# Editing a minibinder against a Methylococcales lysozyme

The binder covers a mostly helical surface near the C-terminus of a lysozyme from Methylococcales, where small and hydrophobic residues lie among charged and polar ones. Every structure and outcome here is computed from models of the complex rather than measured.

Target sequence: MPIGEGIVVSLSISACAHKKAHTGLPPVATPSSYSSYSVDELLIQHEGLQLRPYMDASNKLTIGVGRNLDDTGITRDEALLLLHNDIDRVTKQLDVSLPWWRSLSVARQNVLISMAFNLGVQGLLGFTRMLSYLQDGDYSAAAEGMLTSKWATQVGNRAVKLAGMMENG

Starting binder sequence: MEEEERAKEEVRRLFKKLMKEAREKGLFKSEAEEIVKVAKILYKYYRRELKKILSGAAFFDALDEALEEEQ

This is the structural model for those sequences.
């Protein structure tokens, strides 16, 4: 094969620099490195890696490496991966903000995770009286505090179920 | 214990009664608010009157059963 390179001189450094500035990705390889790219690296270079949604050239909601959310969406396995990552993030935030929370029963830990998932950790931290009762082991007072909240009136039966888990442990 | 089962049945009955009255009078803006406000009323009643004969777990089981019947 007399072709010394698979991709001719038409690729430019300015295109690579443009993509680098956009995504904050690792430094873009030089043109001489392009022939050694995996298909993953090639697609990331050409499509970009976007951690926030954007509209593509066809006006479709897109994220990641060219994933068309309007037409393709996400798979069940991808949704569960996101869930596990989101739970991990929440539990790490609880470790920082409520360092005593892991001493609770599994049921009561799950109440806090569920509330933080729904409200955000900062929203959960606003339940100051409830959290104080919970830290002191007064689970009935904590459950009542949950039922008294504005959050409870917004989520209805979900709050009743979580208050029961708090009460029962 | 026969007393515990009667107390559970009383909680279920009162929940349905209070939900019906709240709906008839239009007291709350949404079903979610109705459920929580009635549950709070019954929880306070439970703590004052029924705690010695009905566990917290049994109380919340009674609420769940009544909610499922309303579906």
């Amino acid at each position: 094969m007399p072709i010394g390179e698979g991709i001719v001189v038409s690729l430019s450094i300015s295109a690579c620099a443009h993509k680098k500035a956009h995504t904050g990705l690792p430094p873009v390889a030089t043109p001489s490195s392009y022939s050694s790219y995996s298909v993953d690296e090639l697609l990331i270079q050409h499509e970009g890696l976007q951690l926030r949604p954007y509209m593509d050239a066809s006006n479709k909601l897109t994220i990641g490496v060219g994933r068309n959310l309007d037409d393709t969406g996400i798979t069940r396995d991808e949704a569960l991966l996101l869930l596990h990552n989101d739970i991990d993030r929440v539990t790490k935030q609880l470790d920082v903000s409520l360092p005593w929370w892991r001493s609770l029963s599994v049921a009561r830990q799950n109440v806090l995770i569920s509330m933080a998932f729904n409200l955000g950790v900062q929203g959960l931290l606003g339940f100051t009286r409830m959290l104080s009762y919970l830290q002191d082991g007064d689970y009935s007072a904590a459950a009542e505090g949950m039922l008294t909240s504005k959050w409870a009136t917004q989520v209805g039966n979900r709050a009743v179920k979580l208050a029961g888990m708090m009460e029962n442990g | 214990m026969e007393e515990e089962e009667r107390a559970k049945e009383e909680v279920r009955r009162l929940f349905k009664k209070l939900m019906k009255e709240a709906r008839e009078k239009g007291l709350f803006k949404s079903e979610a608010e109705e459920i929580v406000k009635v549950a709070k009323i019954l929880y306070k009643y439970y703590r004052r009157e029924l705690k010695k004969i009905l566990s917290g777990a049994a109380f919340f089981d009674a609420l769940d059963e009544a909610l499922e019947e309303e579906q």

The binder has 71 residues, so all three-digit residue numbers belong to the target. At the start, its second helix presents Glu33, Val36, Lys40 and Tyr43 to the target, while its third contributes Phe60 and Asp64.

## 1. p.Arg47Lys

With p.Arg47Lys on the binder, predicted affinity decreases relative to the running best, here the starting design. Arg47, in the second helix, only grazes the target's Glu144, whereas lysine forms a salt bridge with it. That apparent gain leaves the loss unexplained, and arginine stays.

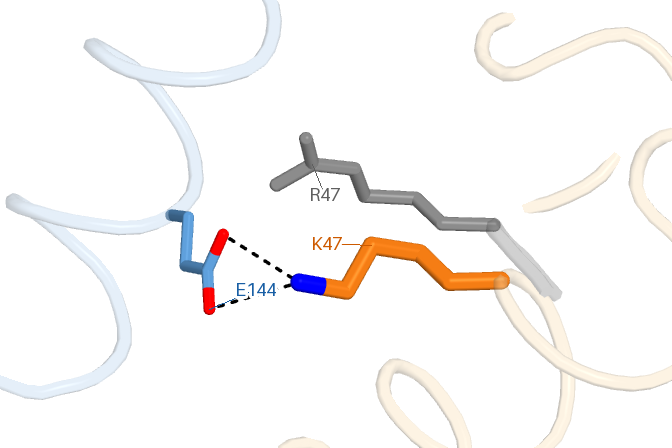
The p.Arg47Lys edit beside target Glu144, with the old side chain gray, the new one orange and the target residue blue. Dashes in these pictures mark polar contacts in a single prediction; the text goes by what most predictions agree on, which may be fewer bonds.

## 2. p.Ala32Pro + p.Tyr43Phe + p.Lys44Arg

According to the prediction, the p.Ala32Pro + p.Tyr43Phe + p.Lys44Arg mutant binds far better than the running best. All three edits lie in the second helix. Lacking the tyrosine hydroxyl, Phe43 gives up hydrogen bonds to the target's Ser140 backbone and Glu167, but nestles against both residues and Ala143 while retaining Glu144 and Leu147. Arg44 turns a marginal contact with Glu144 into packing and a salt bridge. Pro32, like alanine, only skims the target.

Elsewhere, binder Ala39, Lys40 and Arg47 gain packing against Val160, Leu147 and Ser140, respectively. The helix may sit more snugly, though no single edit can be credited. All three are carried forward.

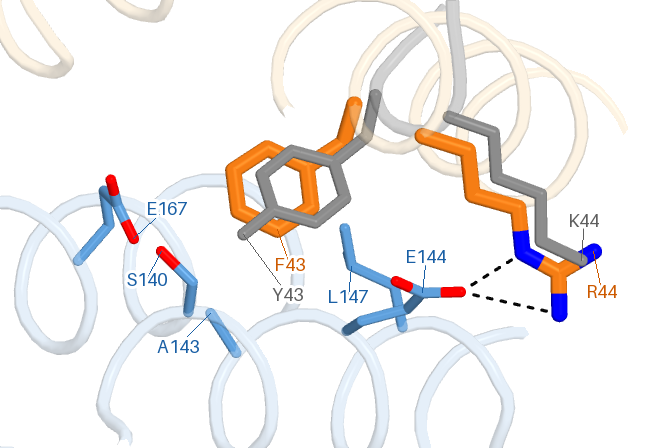
The p.Tyr43Phe + p.Lys44Arg edits with target Ser140, Ala143, Glu144, Leu147 and Glu167.

## 3. p.Lys40Ala

Once p.Lys40Ala is in the sequence, affinity is expected to be higher. This second-helix position keeps its contact with target Leu147 and lets go of Thr148, while binder Val36 loses Thr153. Alanine favors helices and avoids placing a charge beside leucine, which may outweigh the lost packing. This mutant becomes the running best.

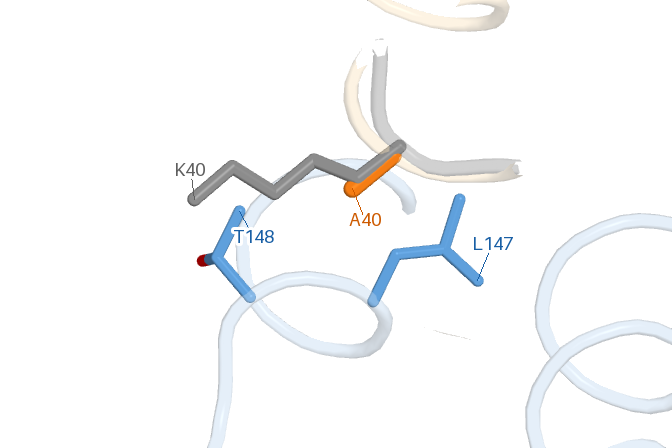
The p.Lys40Ala edit with target Leu147 and Thr148.

## 4. p.Phe43Met

The binder with p.Phe43Met is a far weaker predicted hit than the running best. Methionine still reaches target Ser140, Glu144 and Leu147 but misses Ala143 and Glu167, and binder Lys51 loses its salt bridge to Glu167. A flexible chain probably cannot fill this space as a flat ring does, so Phe43 stays.

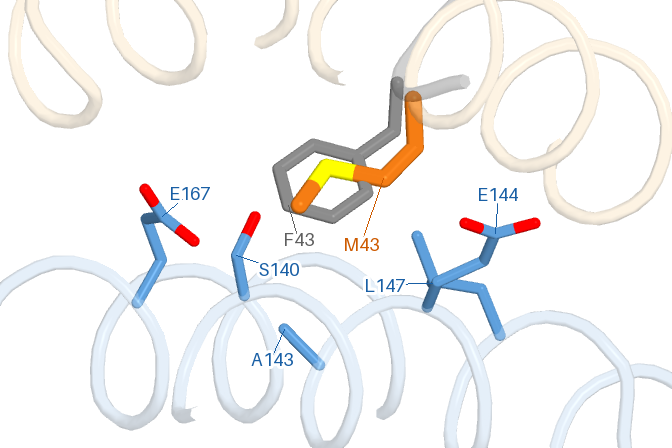
The p.Phe43Met edit with target Ser140, Ala143, Glu144, Leu147 and Glu167.

## 5. p.Lys51Arg

In the presence of p.Lys51Arg, modelled binding appears essentially unaffected. From this binder loop, either residue makes a hydrogen bond to target Ser140 and a salt bridge to Glu167, suggesting that either positive group serves. Binder Arg47 adds a hydrogen bond to Ser140 without evident benefit. Lys51 is kept.

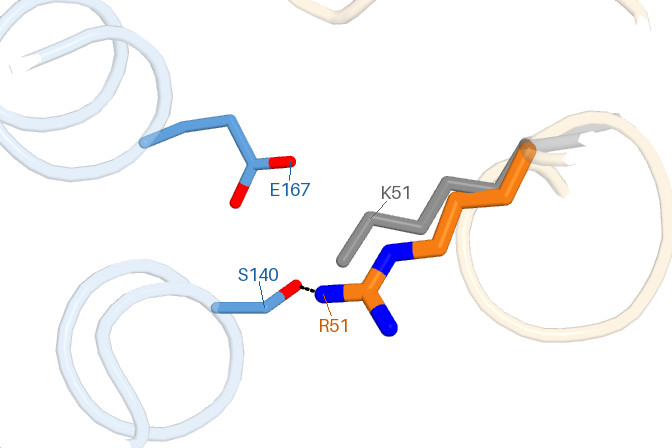
The p.Lys51Arg edit with target Ser140 and Glu167.

## 6. p.Leu67Ile

With p.Leu67Ile on the binder, predicted affinity roughly matches the running best. Packing at this third-helix position shifts from target Asn157 to Val160, and binder Tyr46 gains a hydrogen bond to Glu167. The exchange seems an even one, and leucine remains.

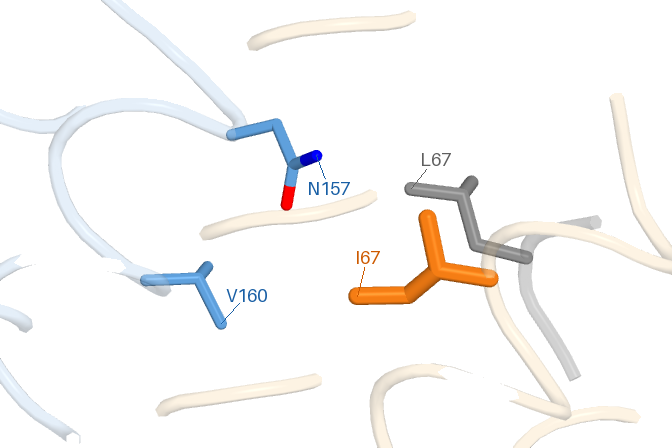
The p.Leu67Ile edit with target Asn157 and Val160.

## 7. p.Pro32Ser

The p.Pro32Ser mutant is predicted to bind much like the running best. Both residues merely brush the target around Thr153 and Gly156, so the proline ring appears dispensable. The running best nevertheless keeps Pro32.

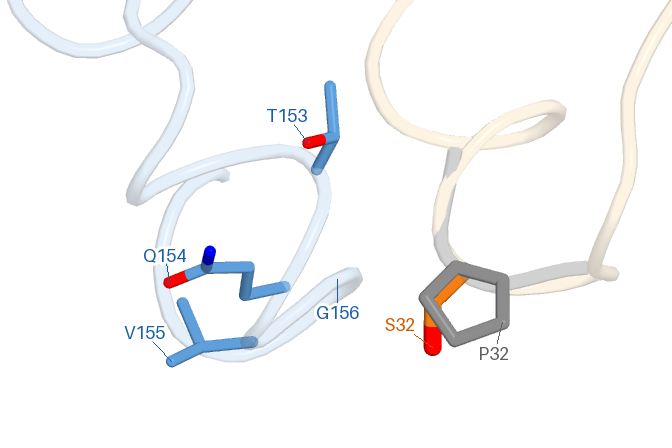
The p.Pro32Ser edit with target Thr153, Gln154, Val155 and Gly156.

## 8. p.Glu33Gly

Once p.Glu33Gly is in the sequence, computed affinity is lower. Glu33 rests against target Thr153, which glycine hardly reaches. Lost packing or a more flexible second helix could contribute, as could the missing charge. The edit is dropped.

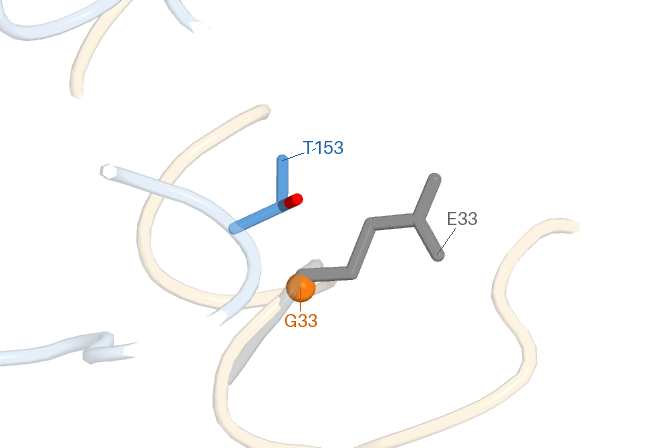
The p.Glu33Gly edit with target Thr153.

## 9. p.Glu33Ile + p.Tyr46Phe + p.Arg47Tyr

The binder with p.Glu33Ile + p.Tyr46Phe + p.Arg47Tyr is a far weaker predicted hit than the running best. Beforehand, Glu33 meets target Thr153, Tyr46 grazes Glu167, and Arg47 forms salt bridges with Asp138 and Glu144 while lying against Ser140 and Ala141. The mutant cannot be placed reliably, so its contacts are unknown. Removing a positive charge from an acidic patch is a plausible cause, but the edits cannot be separated. None is kept.

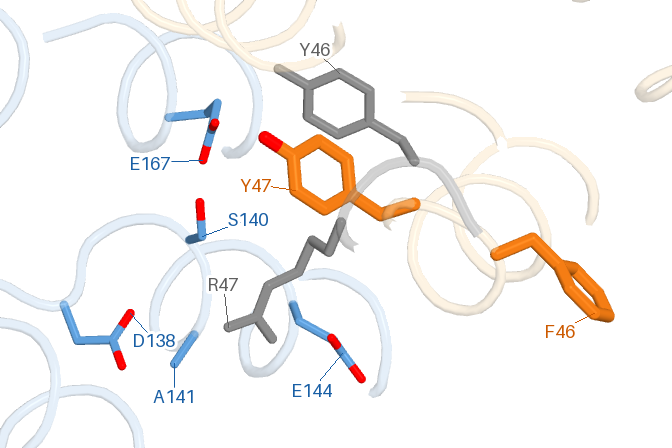
The p.Tyr46Phe + p.Arg47Tyr edits laid onto the earlier design's pose, with target Asp138, Ser140, Ala141, Glu144 and Glu167.

## 10. p.Leu67Gly

In the presence of p.Leu67Gly, predicted binding appears about the same. Leucine's contact with target Asn157 disappears, and glycine makes no lasting replacement, suggesting that this side chain contributes little. The running best is unchanged.

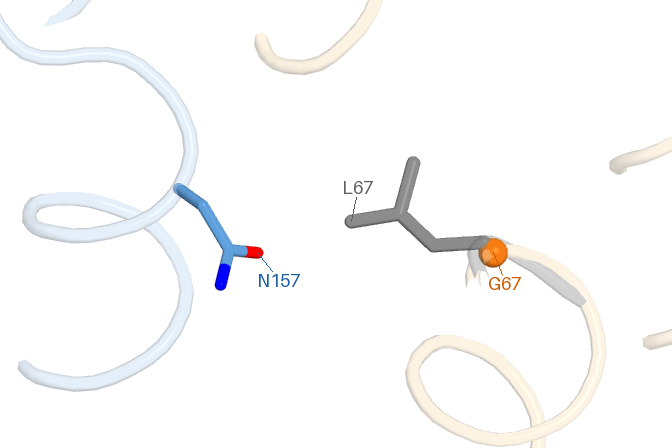
The p.Leu67Gly edit with target Asn157.

## 11. p.Glu33Arg

With p.Glu33Arg on the binder, modelled affinity falls below the running best. Arginine lies against target Thr153 just as glutamate does, so the contacts do not explain the drop. The reversed charge may matter, and Glu33 stays.

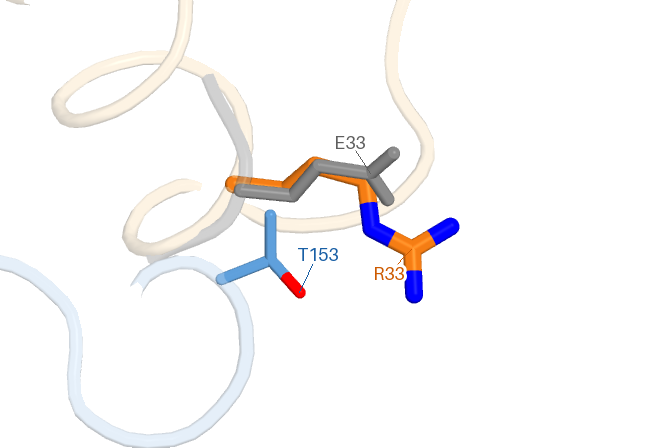
The p.Glu33Arg edit with target Thr153.

## 12. p.Asp64Trp

According to the prediction, the p.Asp64Trp mutant binds about as well as the running best. This third-helix position trades a salt bridge with target Lys161 for packing across Asn157, Val160 and Lys161, while binder Tyr46 gains a hydrogen bond to Glu167. The broad ring may compensate for the lost charge pair. Asp64 is retained.

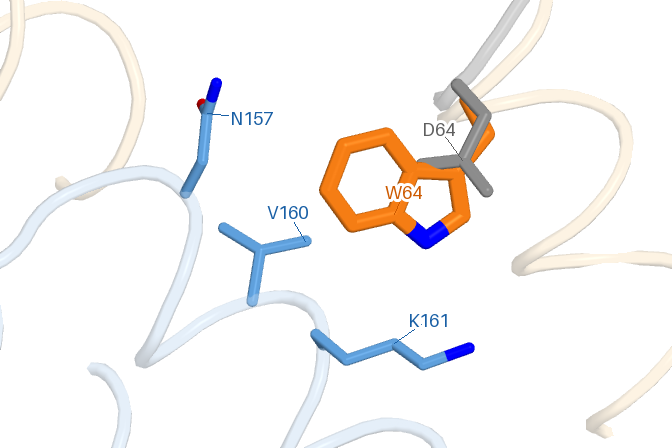
The p.Asp64Trp edit with target Asn157, Val160 and Lys161.

## 13. p.Ala57Ile

Once p.Ala57Ile is in the sequence, expected affinity is essentially unchanged. Both residues make a backbone hydrogen bond from the third helix to target Asn168. Isoleucine also leans on that polar residue, which probably offers little reward for hydrophobic bulk. Alanine stays.

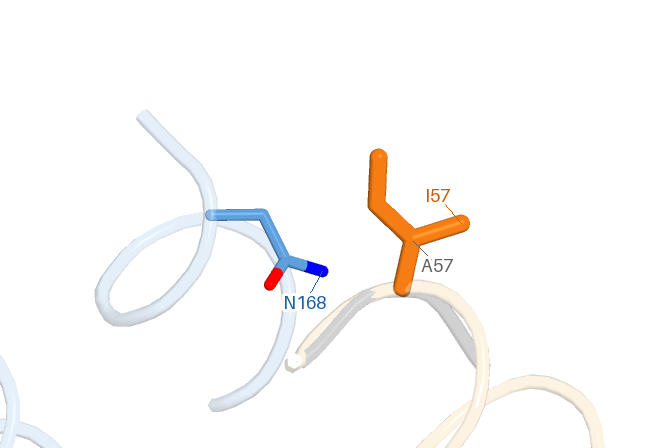
The p.Ala57Ile edit with target Asn168.

## 14. p.Ala39Leu + p.Ala40Lys + p.Asp64Gly

The binder with p.Ala39Leu + p.Ala40Lys + p.Asp64Gly is predicted to be a far weaker hit. In the running best, Ala39 lightly touches target Leu147 and Val160, Ala40 sits against Leu147, and Asp64 pairs with Lys161. No trustworthy arrangement emerges for the mutant. Larger residues may crowd the second helix away while glycine removes a salt bridge, but the blame cannot be apportioned. All three edits are discarded.

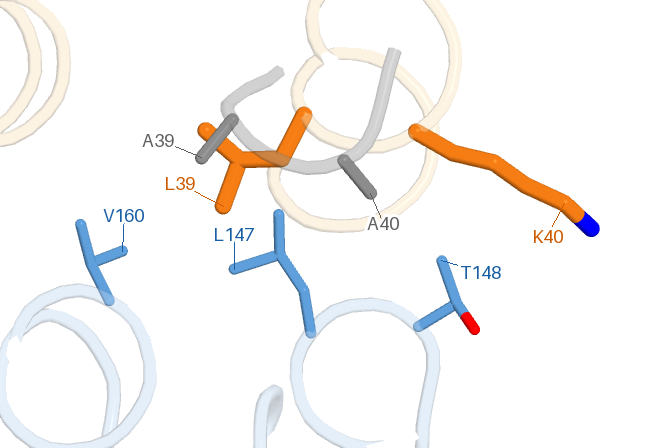
The p.Ala39Leu + p.Ala40Lys edits laid onto the earlier design's pose, with target Leu147, Thr148 and Val160.

## 15. p.Phe60Gln

In the presence of p.Phe60Gln, modelled binding appears diminished. From the third helix, Phe60 covers target Val160, Ala163, Gly164 and Glu167, whereas glutamine keeps only Gly164. Binder Phe43 shifts its packing to Ala163 and Gly164, leaving Ser140, Ala143 and Glu144. It seems that one ring cannot cover both patches, and Phe60 stays.

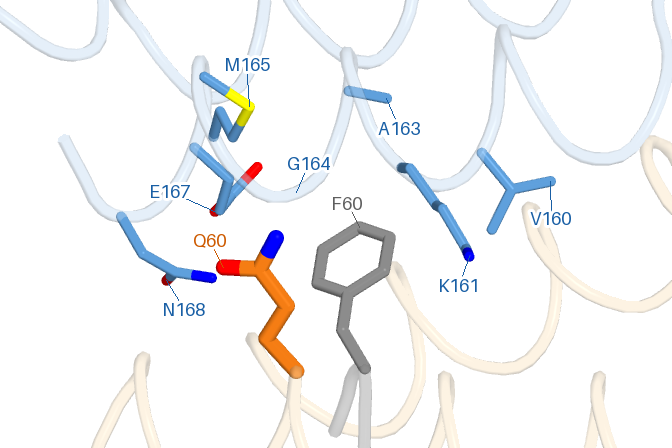
The p.Phe60Gln edit with target residues including Val160, Ala163, Gly164 and Glu167.

## 16. p.Glu33Tyr

With p.Glu33Tyr on the binder, predicted affinity decreases relative to the running best. Tyrosine, like arginine, preserves packing against target Thr153, so that contact alone does not account for glutamate's advantage. The edit is not kept.

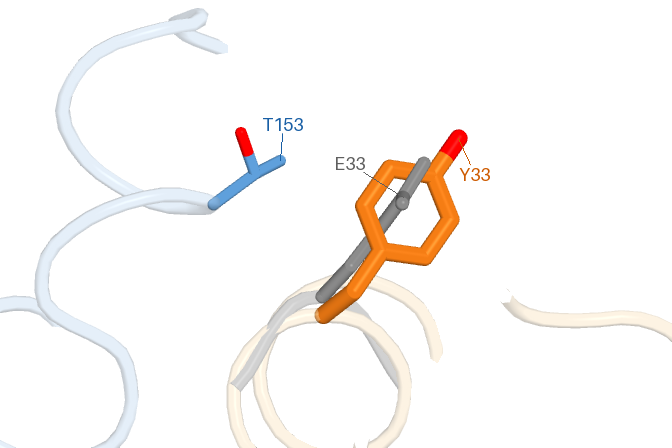
The p.Glu33Tyr edit with target Thr153.

## What this target wants from a binder

The best design overall is mutant 3, carrying p.Ala32Pro + p.Lys40Ala + p.Tyr43Phe + p.Lys44Arg. It has a confidently modelled interface and is predicted to bind far better than the start.

Final binder sequence: MEEEERAKEEVRRLFKKLMKEAREKGLFKSEPEEIVKVAAILFRYYRRELKKILSGAAFFDALDEALEEEQ

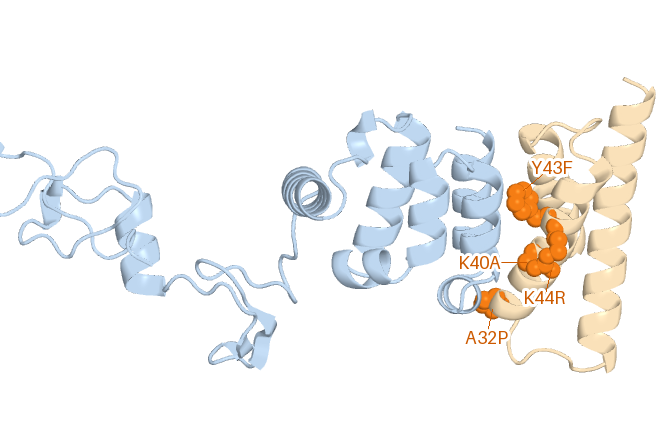
The whole final complex, with the target pale blue, the binder pale orange and side chains that differ from the start as orange spheres.

The predictions favor phenylalanine at binder positions 43 and 60, one ring by the target's Ala143 and Leu147 and the other over Val160, Ala163 and Gly164. Beside them, alanine suits position 40, sharing Leu147 with binder Val36. Positive side chains at 44, 47 and 51 meet the target's acidic Asp138, Glu144 and Glu167, with arginine preferred at 47 and either lysine or arginine accepted at 51. Glutamate is favored at 33, for reasons the contacts leave open.

Binder positions 32, 57, 64 and 67 tolerate the single edits tried, without predicted gain. The models argue against swapping the central rings for flexible or polar chains, replacing Glu33, or restoring lysine at 40. Bulk at 39 and loss of charge at 47 also deserve caution, although that evidence comes only from combined edits.